The starting design is a 115-residue nanobody modelled against a bacterial probable Fe(2+)-trafficking protein.

Target sequence: MSRTVMCRKYHEELPGLDRPPYPGAKGEDIYNNVSRKAWDEWQKHQTMLINERRLNMMNAEDRKFLQQEMDKFLSGEDYAKADGYVPPSA

Starting design: QLQLVESGGGLVQAGGSMRLSCAASRNIINYEVGWHRQAPGKQRELVAKILFGSTYYADSVKGRFTISRDNTKNTVYLQMNSLKVEDTAVYYCAAILLFSDVPYWGQGTQVTVSS

Predicted starting complex, target first:
Amino acid sequence: MSRTVMCRKYHEELPGLDRPPYPGAKGEDIYNNVSRKAWDEWQKHQTMLINERRLNMMNAEDRKFLQQEMDKFLSGEDYAKADGYVPPSA
Amino acid sequence: QLQLVESGGGLVQAGGSMRLSCAASRNIINYEVGWHRQAPGKQRELVAKILFGSTYYADSVKGRFTISRDNTKNTVYLQMNSLKVEDTAVYYCAAILLFSDVPYWGQGTQVTVSS
């Protein structure tokens, strides 16, 4: 049986992750709401950011930067539609 | 708490090969895991790191060392080929989560490359 989630980024049912990528509430949120596709794309984008900005996960400010970029990458479309746009029918 | 235990170090002749293991006490799939080394009188330096499918290698080891991960064994490996005397160092495994402010370090394993 294939596991799927309603992906927050793409707004469609897509294959999900096999397990939460992080412990705690953040990992559960990603596990339930982010597809394997979106997660794999984030991993590629994360690698680009790490290389371009020469980020080090041992540095707290670098971790905070990546946390913020992850949130924007994985979930900004839904929130941006709700906050920054007044749709004609809503 | 995450514990990391390095193994596989020892004495090897220049030109030889060695594989280091970093065994974790729990699942490390979502950790950035890196191998660092410290030679006598030198500062600790990053050798290689892996996060999911992304890898990085220091210029001094590119083409000779390969980092890999076996998530079923909670273990990260460093395959070291074409070893040089200058690779002699204590090798440390380190792991860090994006959403944690506490890195974890192993105790280190000595690698000695003789000419």

All structures and binding effects here are inferred by computation, not observed. Numbering is sequential along each chain and follows no antibody scheme.

The binder sits mainly on its CDR3 loop. Its L98 lies among target Y22, R63, L66 and Q67, flanked by binder I96, L97 and F99, while binder P103 rests on target M58. In CDR1, N30 meets target P21 and Y22, and E32 meets target M57. In CDR2, F52 touches target Q43. Each candidate is made from, and compared with, the best design so far, called the working design.

## Candidate 1: L98W

The L98W variant is predicted to bind less strongly. Leucine nestles against target Y22, R63, L66 and Q67, whereas the variant cannot be placed reliably. The indole may be too bulky for this site.

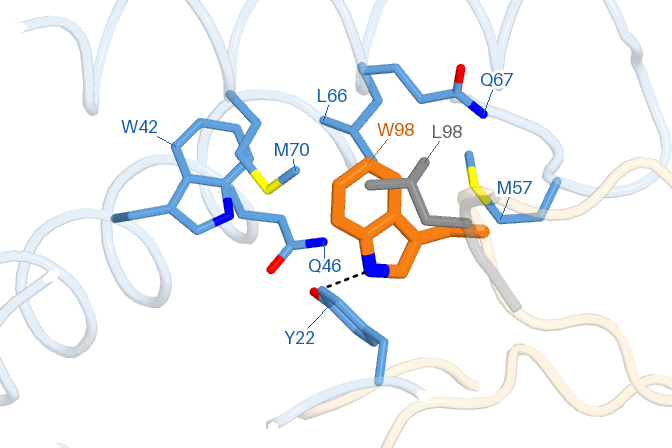
L98W near target Y22, L66 and Q67, with the old side chain gray, the new one orange and target residues blue. Here and below, any dashes link polar atoms that lie close in one sampled model; the discussion ignores those that don't recur across predictions.

## Candidate 2: F52W+P103W

Checked in silico, F52W+P103W looks like a large downgrade. The original residues touch target Q43 and M58 respectively, but the variant has no dependable pose. Added bulk at either site could be responsible.

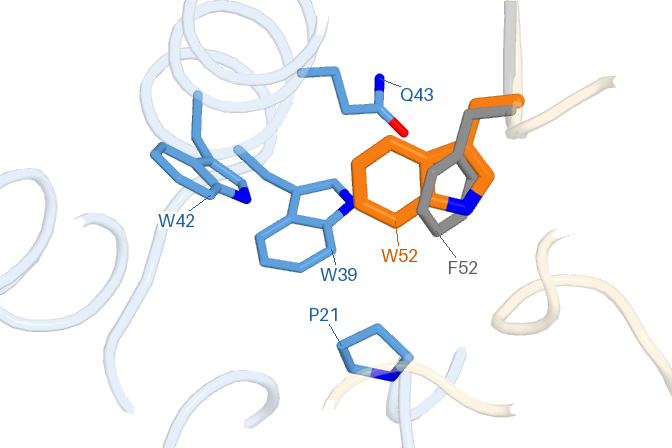
F52W, laid onto the earlier design's pose, near target W39, W42 and Q43.

## Candidate 3: Y56D+A94V

Once Y56D+A94V is introduced, the predicted interaction strengthens greatly. In CDR2, aspartate forms a salt bridge with target R54, where tyrosine had no steady partner. In CDR3, valine packs against target M58, which alanine only grazed. Charge pairing and fuller hydrophobic contact may both help, and both edits enter the working design.

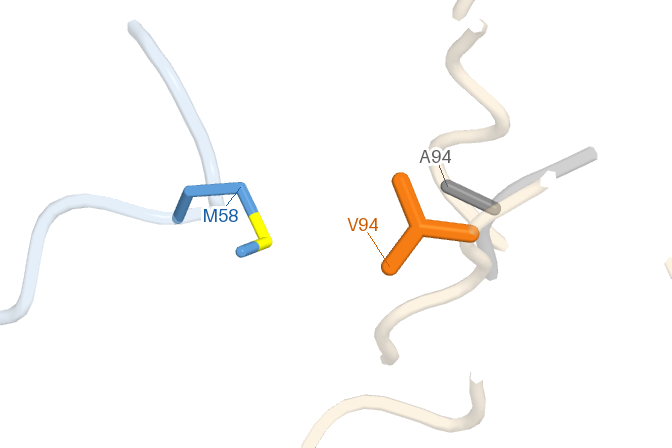
A94V beside target M58.

## Candidate 4: D56E

The D56E variant's predicted affinity sinks below that of the working design. The salt bridge to target R54 fades to a marginal contact, although binder N30 gains packing on target P21. Since the charge is unchanged, the extra methylene presumably misplaces the carboxylate.

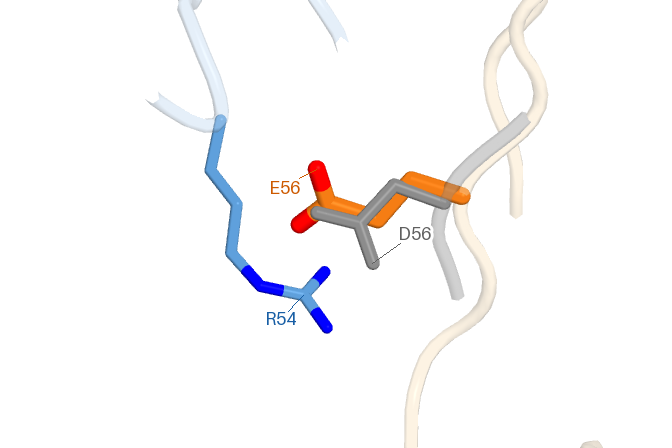
D56E beside target R54.

## Candidate 5: F99Y+S100R

The F99Y+S100R variant is expected to bind much less strongly. Binder F99 lies against target Y22, K26, Q67 and M70, and the binder S100 backbone hydrogen-bonds to target R63. With no reliable pose for the variant, the loss cannot be traced to either edit.

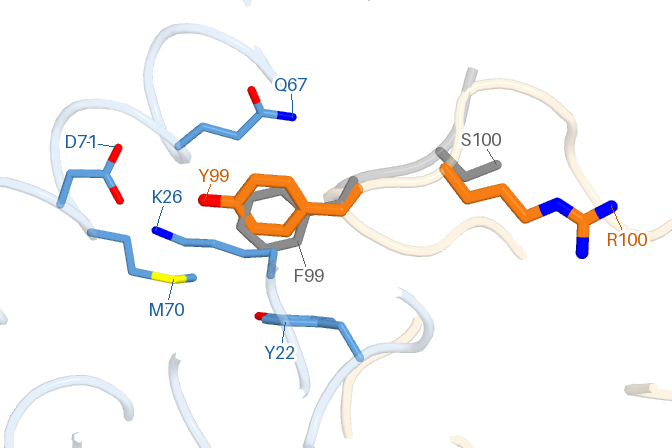
F99Y+S100R near target Y22, K26, Q67 and M70.

## Candidate 6: G53R+S54N

In silico, G53R+S54N looks like a major step down. Binder position 53 only brushes target T47 before and after, while asparagine keeps serine's hydrogen bond to target N51 and adds packing on I50. These CDR2 contacts do not explain the loss.

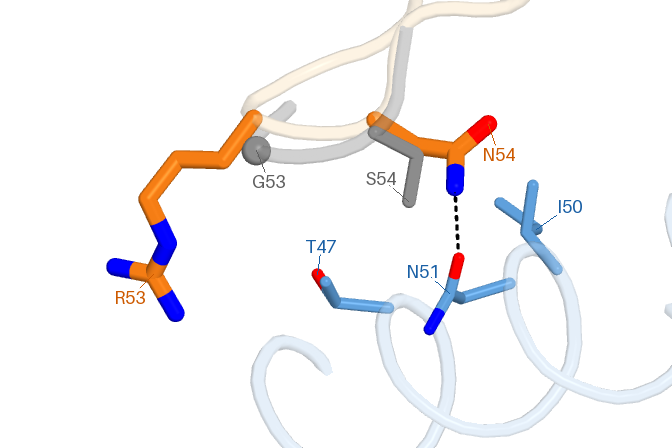
G53R+S54N near target T47, I50 and N51.

## Candidate 7: E32Q

With E32Q in place, the modelled interaction strengthens. Glutamine retains glutamate's packing on target M57 and its hydrogen bond to that residue's backbone, and adds a bond to target N56. An amide can donate hydrogen bonds as well as accept them, which plausibly suits this loop better than a carboxylate. The edit is carried forward.

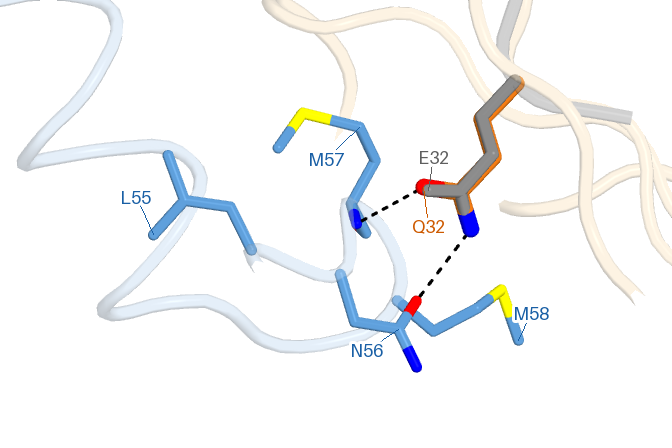
E32Q beside target L55, N56, M57 and M58.

## Candidate 8: S54V

The S54V variant's computed affinity stays about level with that of the working design. Serine touches target I50 and hydrogen-bonds to N51, whereas valine packs against both, perhaps offsetting the lost bond. Serine is retained.

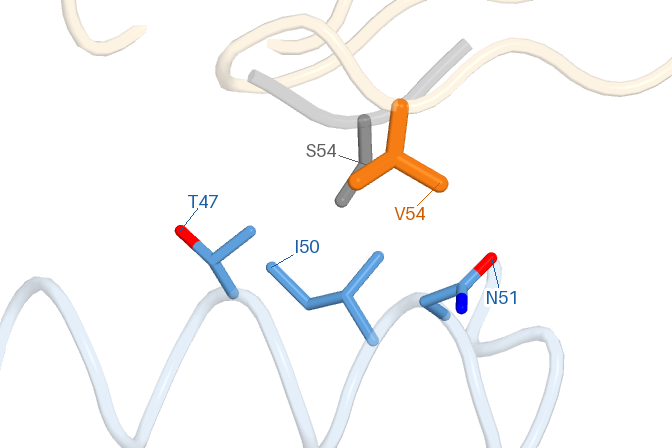
S54V near target T47, I50 and N51.

## Candidate 9: D101I

The D101I variant is predicted to bind far less strongly. This CDR3 aspartate forms a salt bridge with target R63, which isoleucine scarcely reaches. Depriving the arginine of its countercharge is the likely cost.

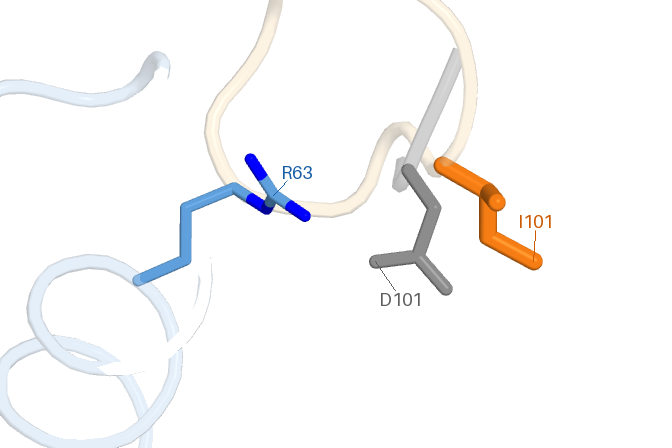
D101I beside target R63.

## Candidate 10: L98D

Assessed computationally, L98D looks like a severe downgrade. Aspartate gains hydrogen bonds to target Y22 and Q46 but gives up leucine's packing on R63 and Q67. Binder S54 also loses its packing on target I50. The new bonds probably cannot repay the cost of burying a charge in a largely nonpolar site.

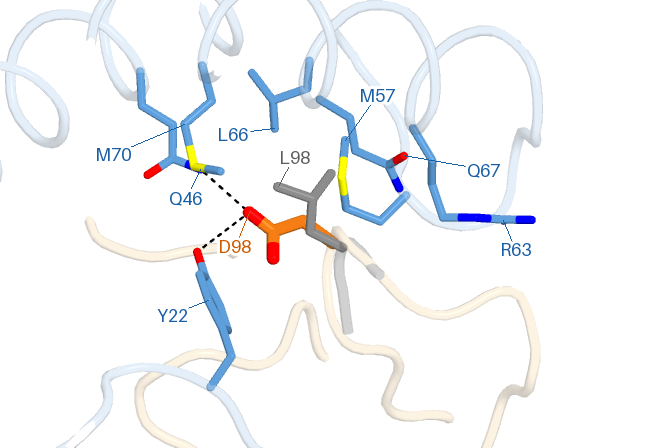
L98D among target Y22, Q46, M57, L66 and Q67.

## Candidate 11: P103V

Once P103V is introduced, the predicted interaction weakens. Both residues contact target M58, but the backbone hydrogen bond from binder S100 to target R63 disappears. Proline's rigid ring may hold CDR3 in the shape that this bond requires.

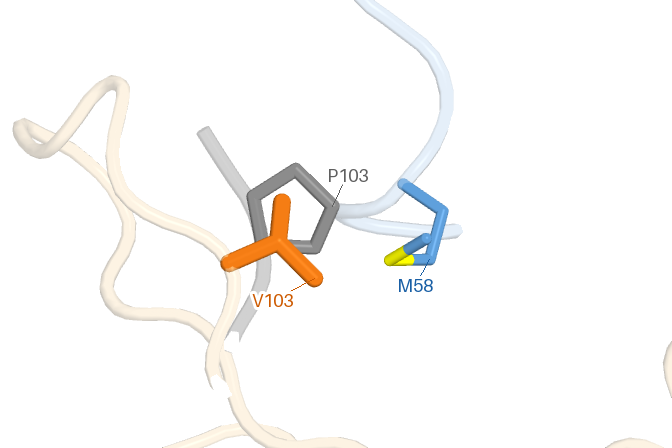
P103V beside target M58.

## Candidate 12: Q32D+D56H

The Q32D+D56H variant's predicted affinity falls far below that of the working design. Binder Q32 bonds to target N56 and M57, and binder D56 pairs with target R54, but the variant finds no trustworthy pose. A shorter, charged side chain at the first site, the missing negative charge at the second, or both could account for this.

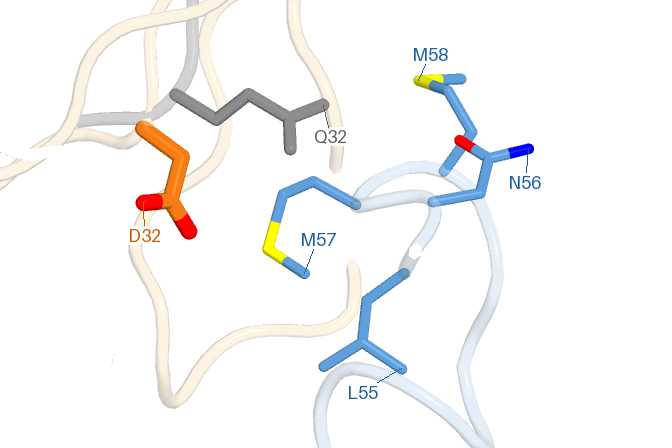
Q32D near target N56 and M57.

## Candidate 13: S54N

The S54N variant is expected to bind less strongly. Asparagine stays against target I50 but here lacks the hydrogen bond to N51, and binder D56 loses its salt bridge to target R54. The longer side chain may shift CDR2. The loss is smaller than with G53R+S54N, although the working design has since changed.

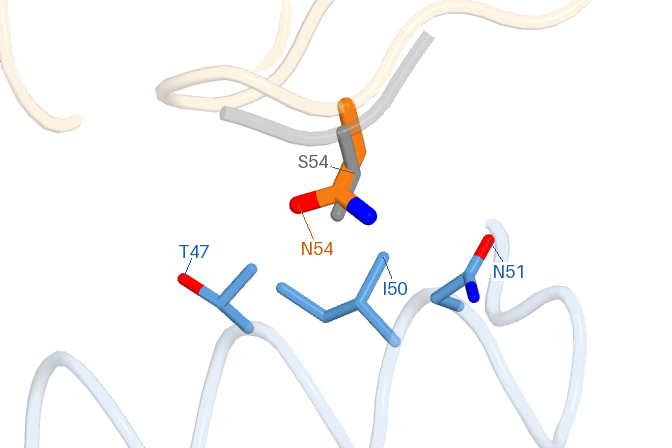
S54N near target T47, I50 and N51.

## Candidate 14: F99T

Checked in silico, F99T looks like an upgrade. Threonine keeps the contacts with target Y22 and K26 and gives up those with Q67 and M70. Meanwhile, binder L98 gains packing on target M70, and binder F52 on target Q43. Removing the ring may let these residues settle closer. The edit joins the working design.

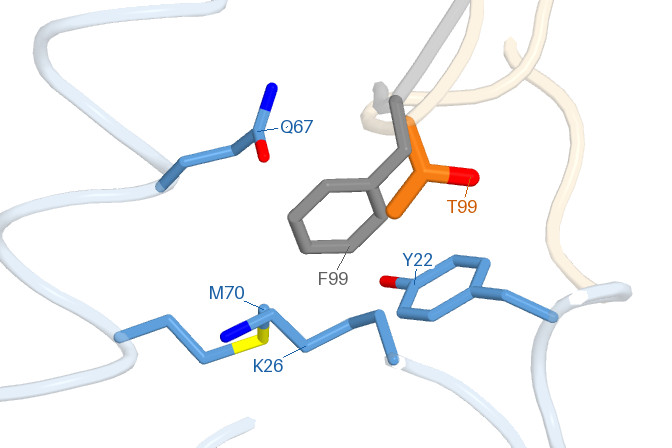
F99T near target Y22, K26, Q67 and M70.

## Candidate 15: F52L+L97I

With F52L+L97I introduced, the computed interaction strengthens. Binder position 52 keeps target Q43 but loses Q46, position 97 keeps target Y22 but loses P23, and binder L98 no longer packs against target M57. These losses do not explain the gain, and neither edit can be credited alone. Both are carried forward.

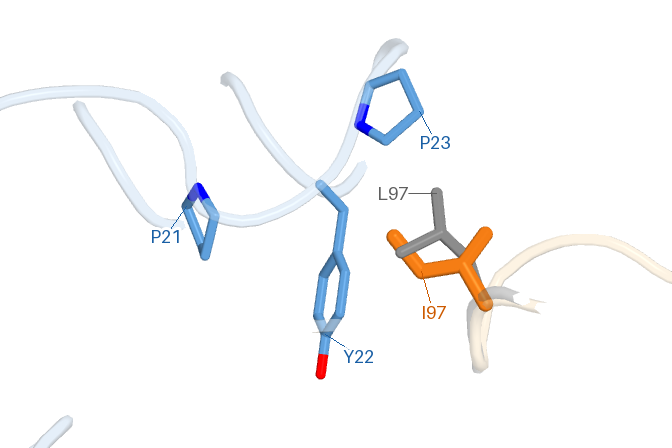
L97I beside target P21, Y22 and P23.

## Candidate 16: L51A

The L51A variant's modelled affinity roughly matches that of the working design. Alanine largely surrenders leucine's packing on target I50 and M57, but binder L52 picks up target Q46 and T47, which may compensate. Leucine stays.

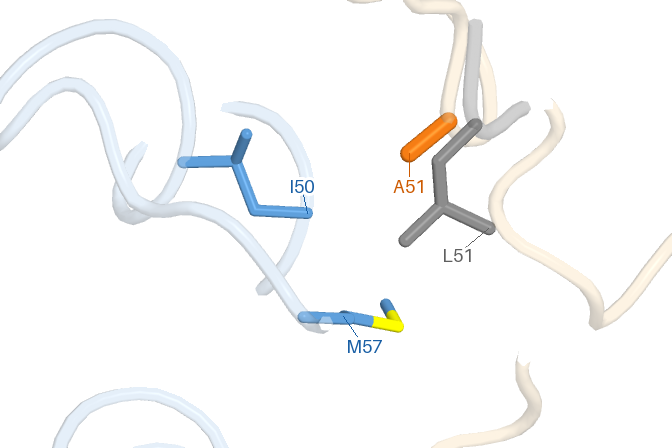
L51A near target I50 and M57.

## Candidate 17: S54R

The S54R variant is predicted to bind more weakly. Arginine trades serine's hydrogen bond to target N51 for packing on I50 and N51, and brings a positive charge close to the target's own R54. Repulsion may outweigh the added packing, even though binder K62 is no longer near that target arginine.

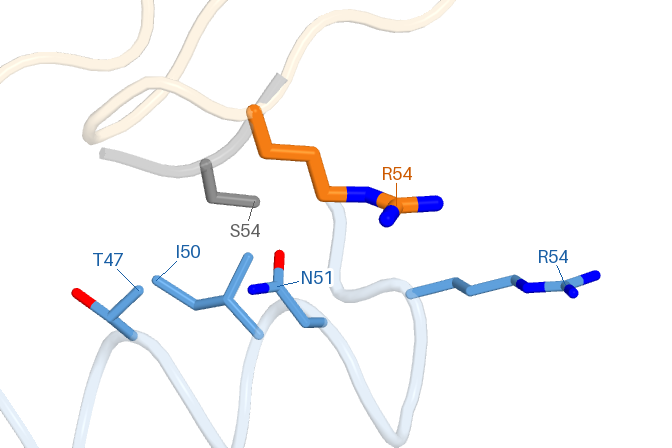
Binder edit S54R near target I50, N51 and R54.

## Candidate 18: L98Y

In silico, L98Y looks like a large downgrade. Tyrosine keeps all of leucine's packing partners and adds target M57, but the backbone hydrogen bond to target Q67 is lost. The ring may fit only by displacing the binder's main chain.

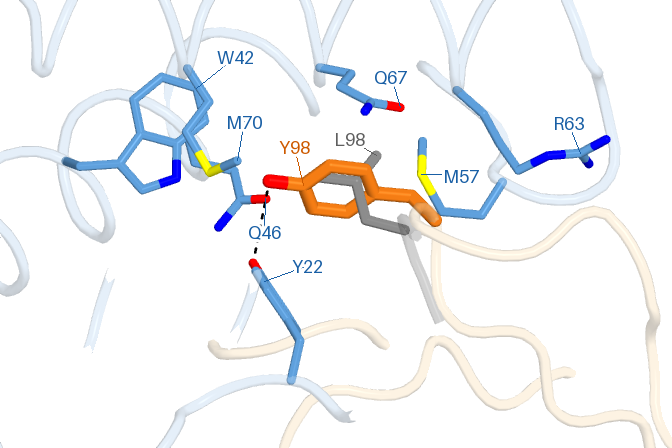
L98Y among target Y22, M57, R63, Q67 and M70.

## Candidate 19: I97W+S100Y

Once I97W+S100Y is introduced, the predicted interaction weakens sharply. Tryptophan reaches target P23 as well as Y22, while binder position 100 loses its backbone hydrogen bond to target R63. Either large ring could be distorting CDR3.

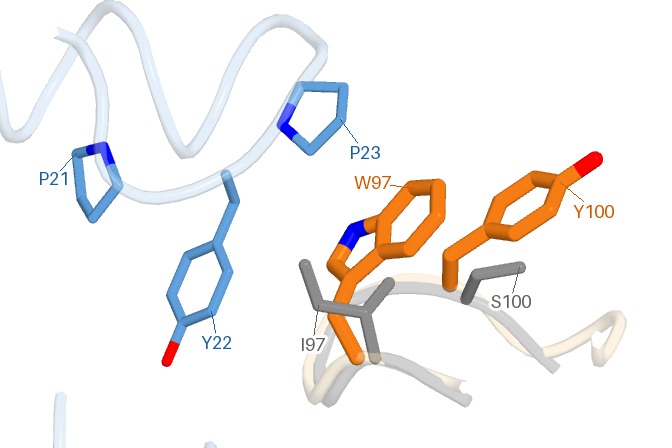
I97W+S100Y with target P21, Y22 and P23.

## The resulting design

The best design overall is candidate 15, which carries E32Q+F52L+Y56D+A94V+L97I+F99T. Its interface is modelled with confidence, and it is predicted to bind far more strongly than the starting design.

Final sequence: QLQLVESGGGLVQAGGSMRLSCAASRNIINYQVGWHRQAPGKQRELVAKILLGSTDYADSVKGRFTISRDNTKNTVYLQMNSLKVEDTAVYYCVAIILTSDVPYWGQGTQVTVSS

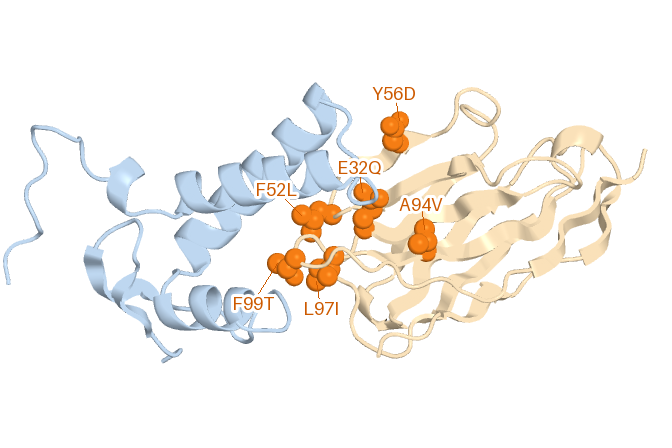
The whole final complex, with the target pale blue, the binder pale orange and side chains that differ from the start as orange spheres.

The predictions favor a CDR3 that meets this target with compact, mostly aliphatic side chains. Binder L98 sits between target Y22 and the helix bearing R63, L66, Q67 and M70, and outperforms every replacement tried. Binder V94, I96 and P103 cover target M58, and threonine suits binder position 99 better than phenylalanine. Around this core, the favored polar partners are glutamine at binder position 32 for target N56 and the M57 backbone, and aspartate at binder position 56 for target R54. Binder D101 also appears worth keeping, although its salt bridge to target R63 is not among the final modelled contacts.

In CDR2, position 51 tolerates alanine, and position 54 accepts serine or valine but fares worse with asparagine or arginine. The predictions also disfavor aromatic rings or a negative charge at binder position 98, a longer acid at position 56, and edits that cost CDR3 its backbone hydrogen bonds to target R63 and Q67, even when they add contacts elsewhere.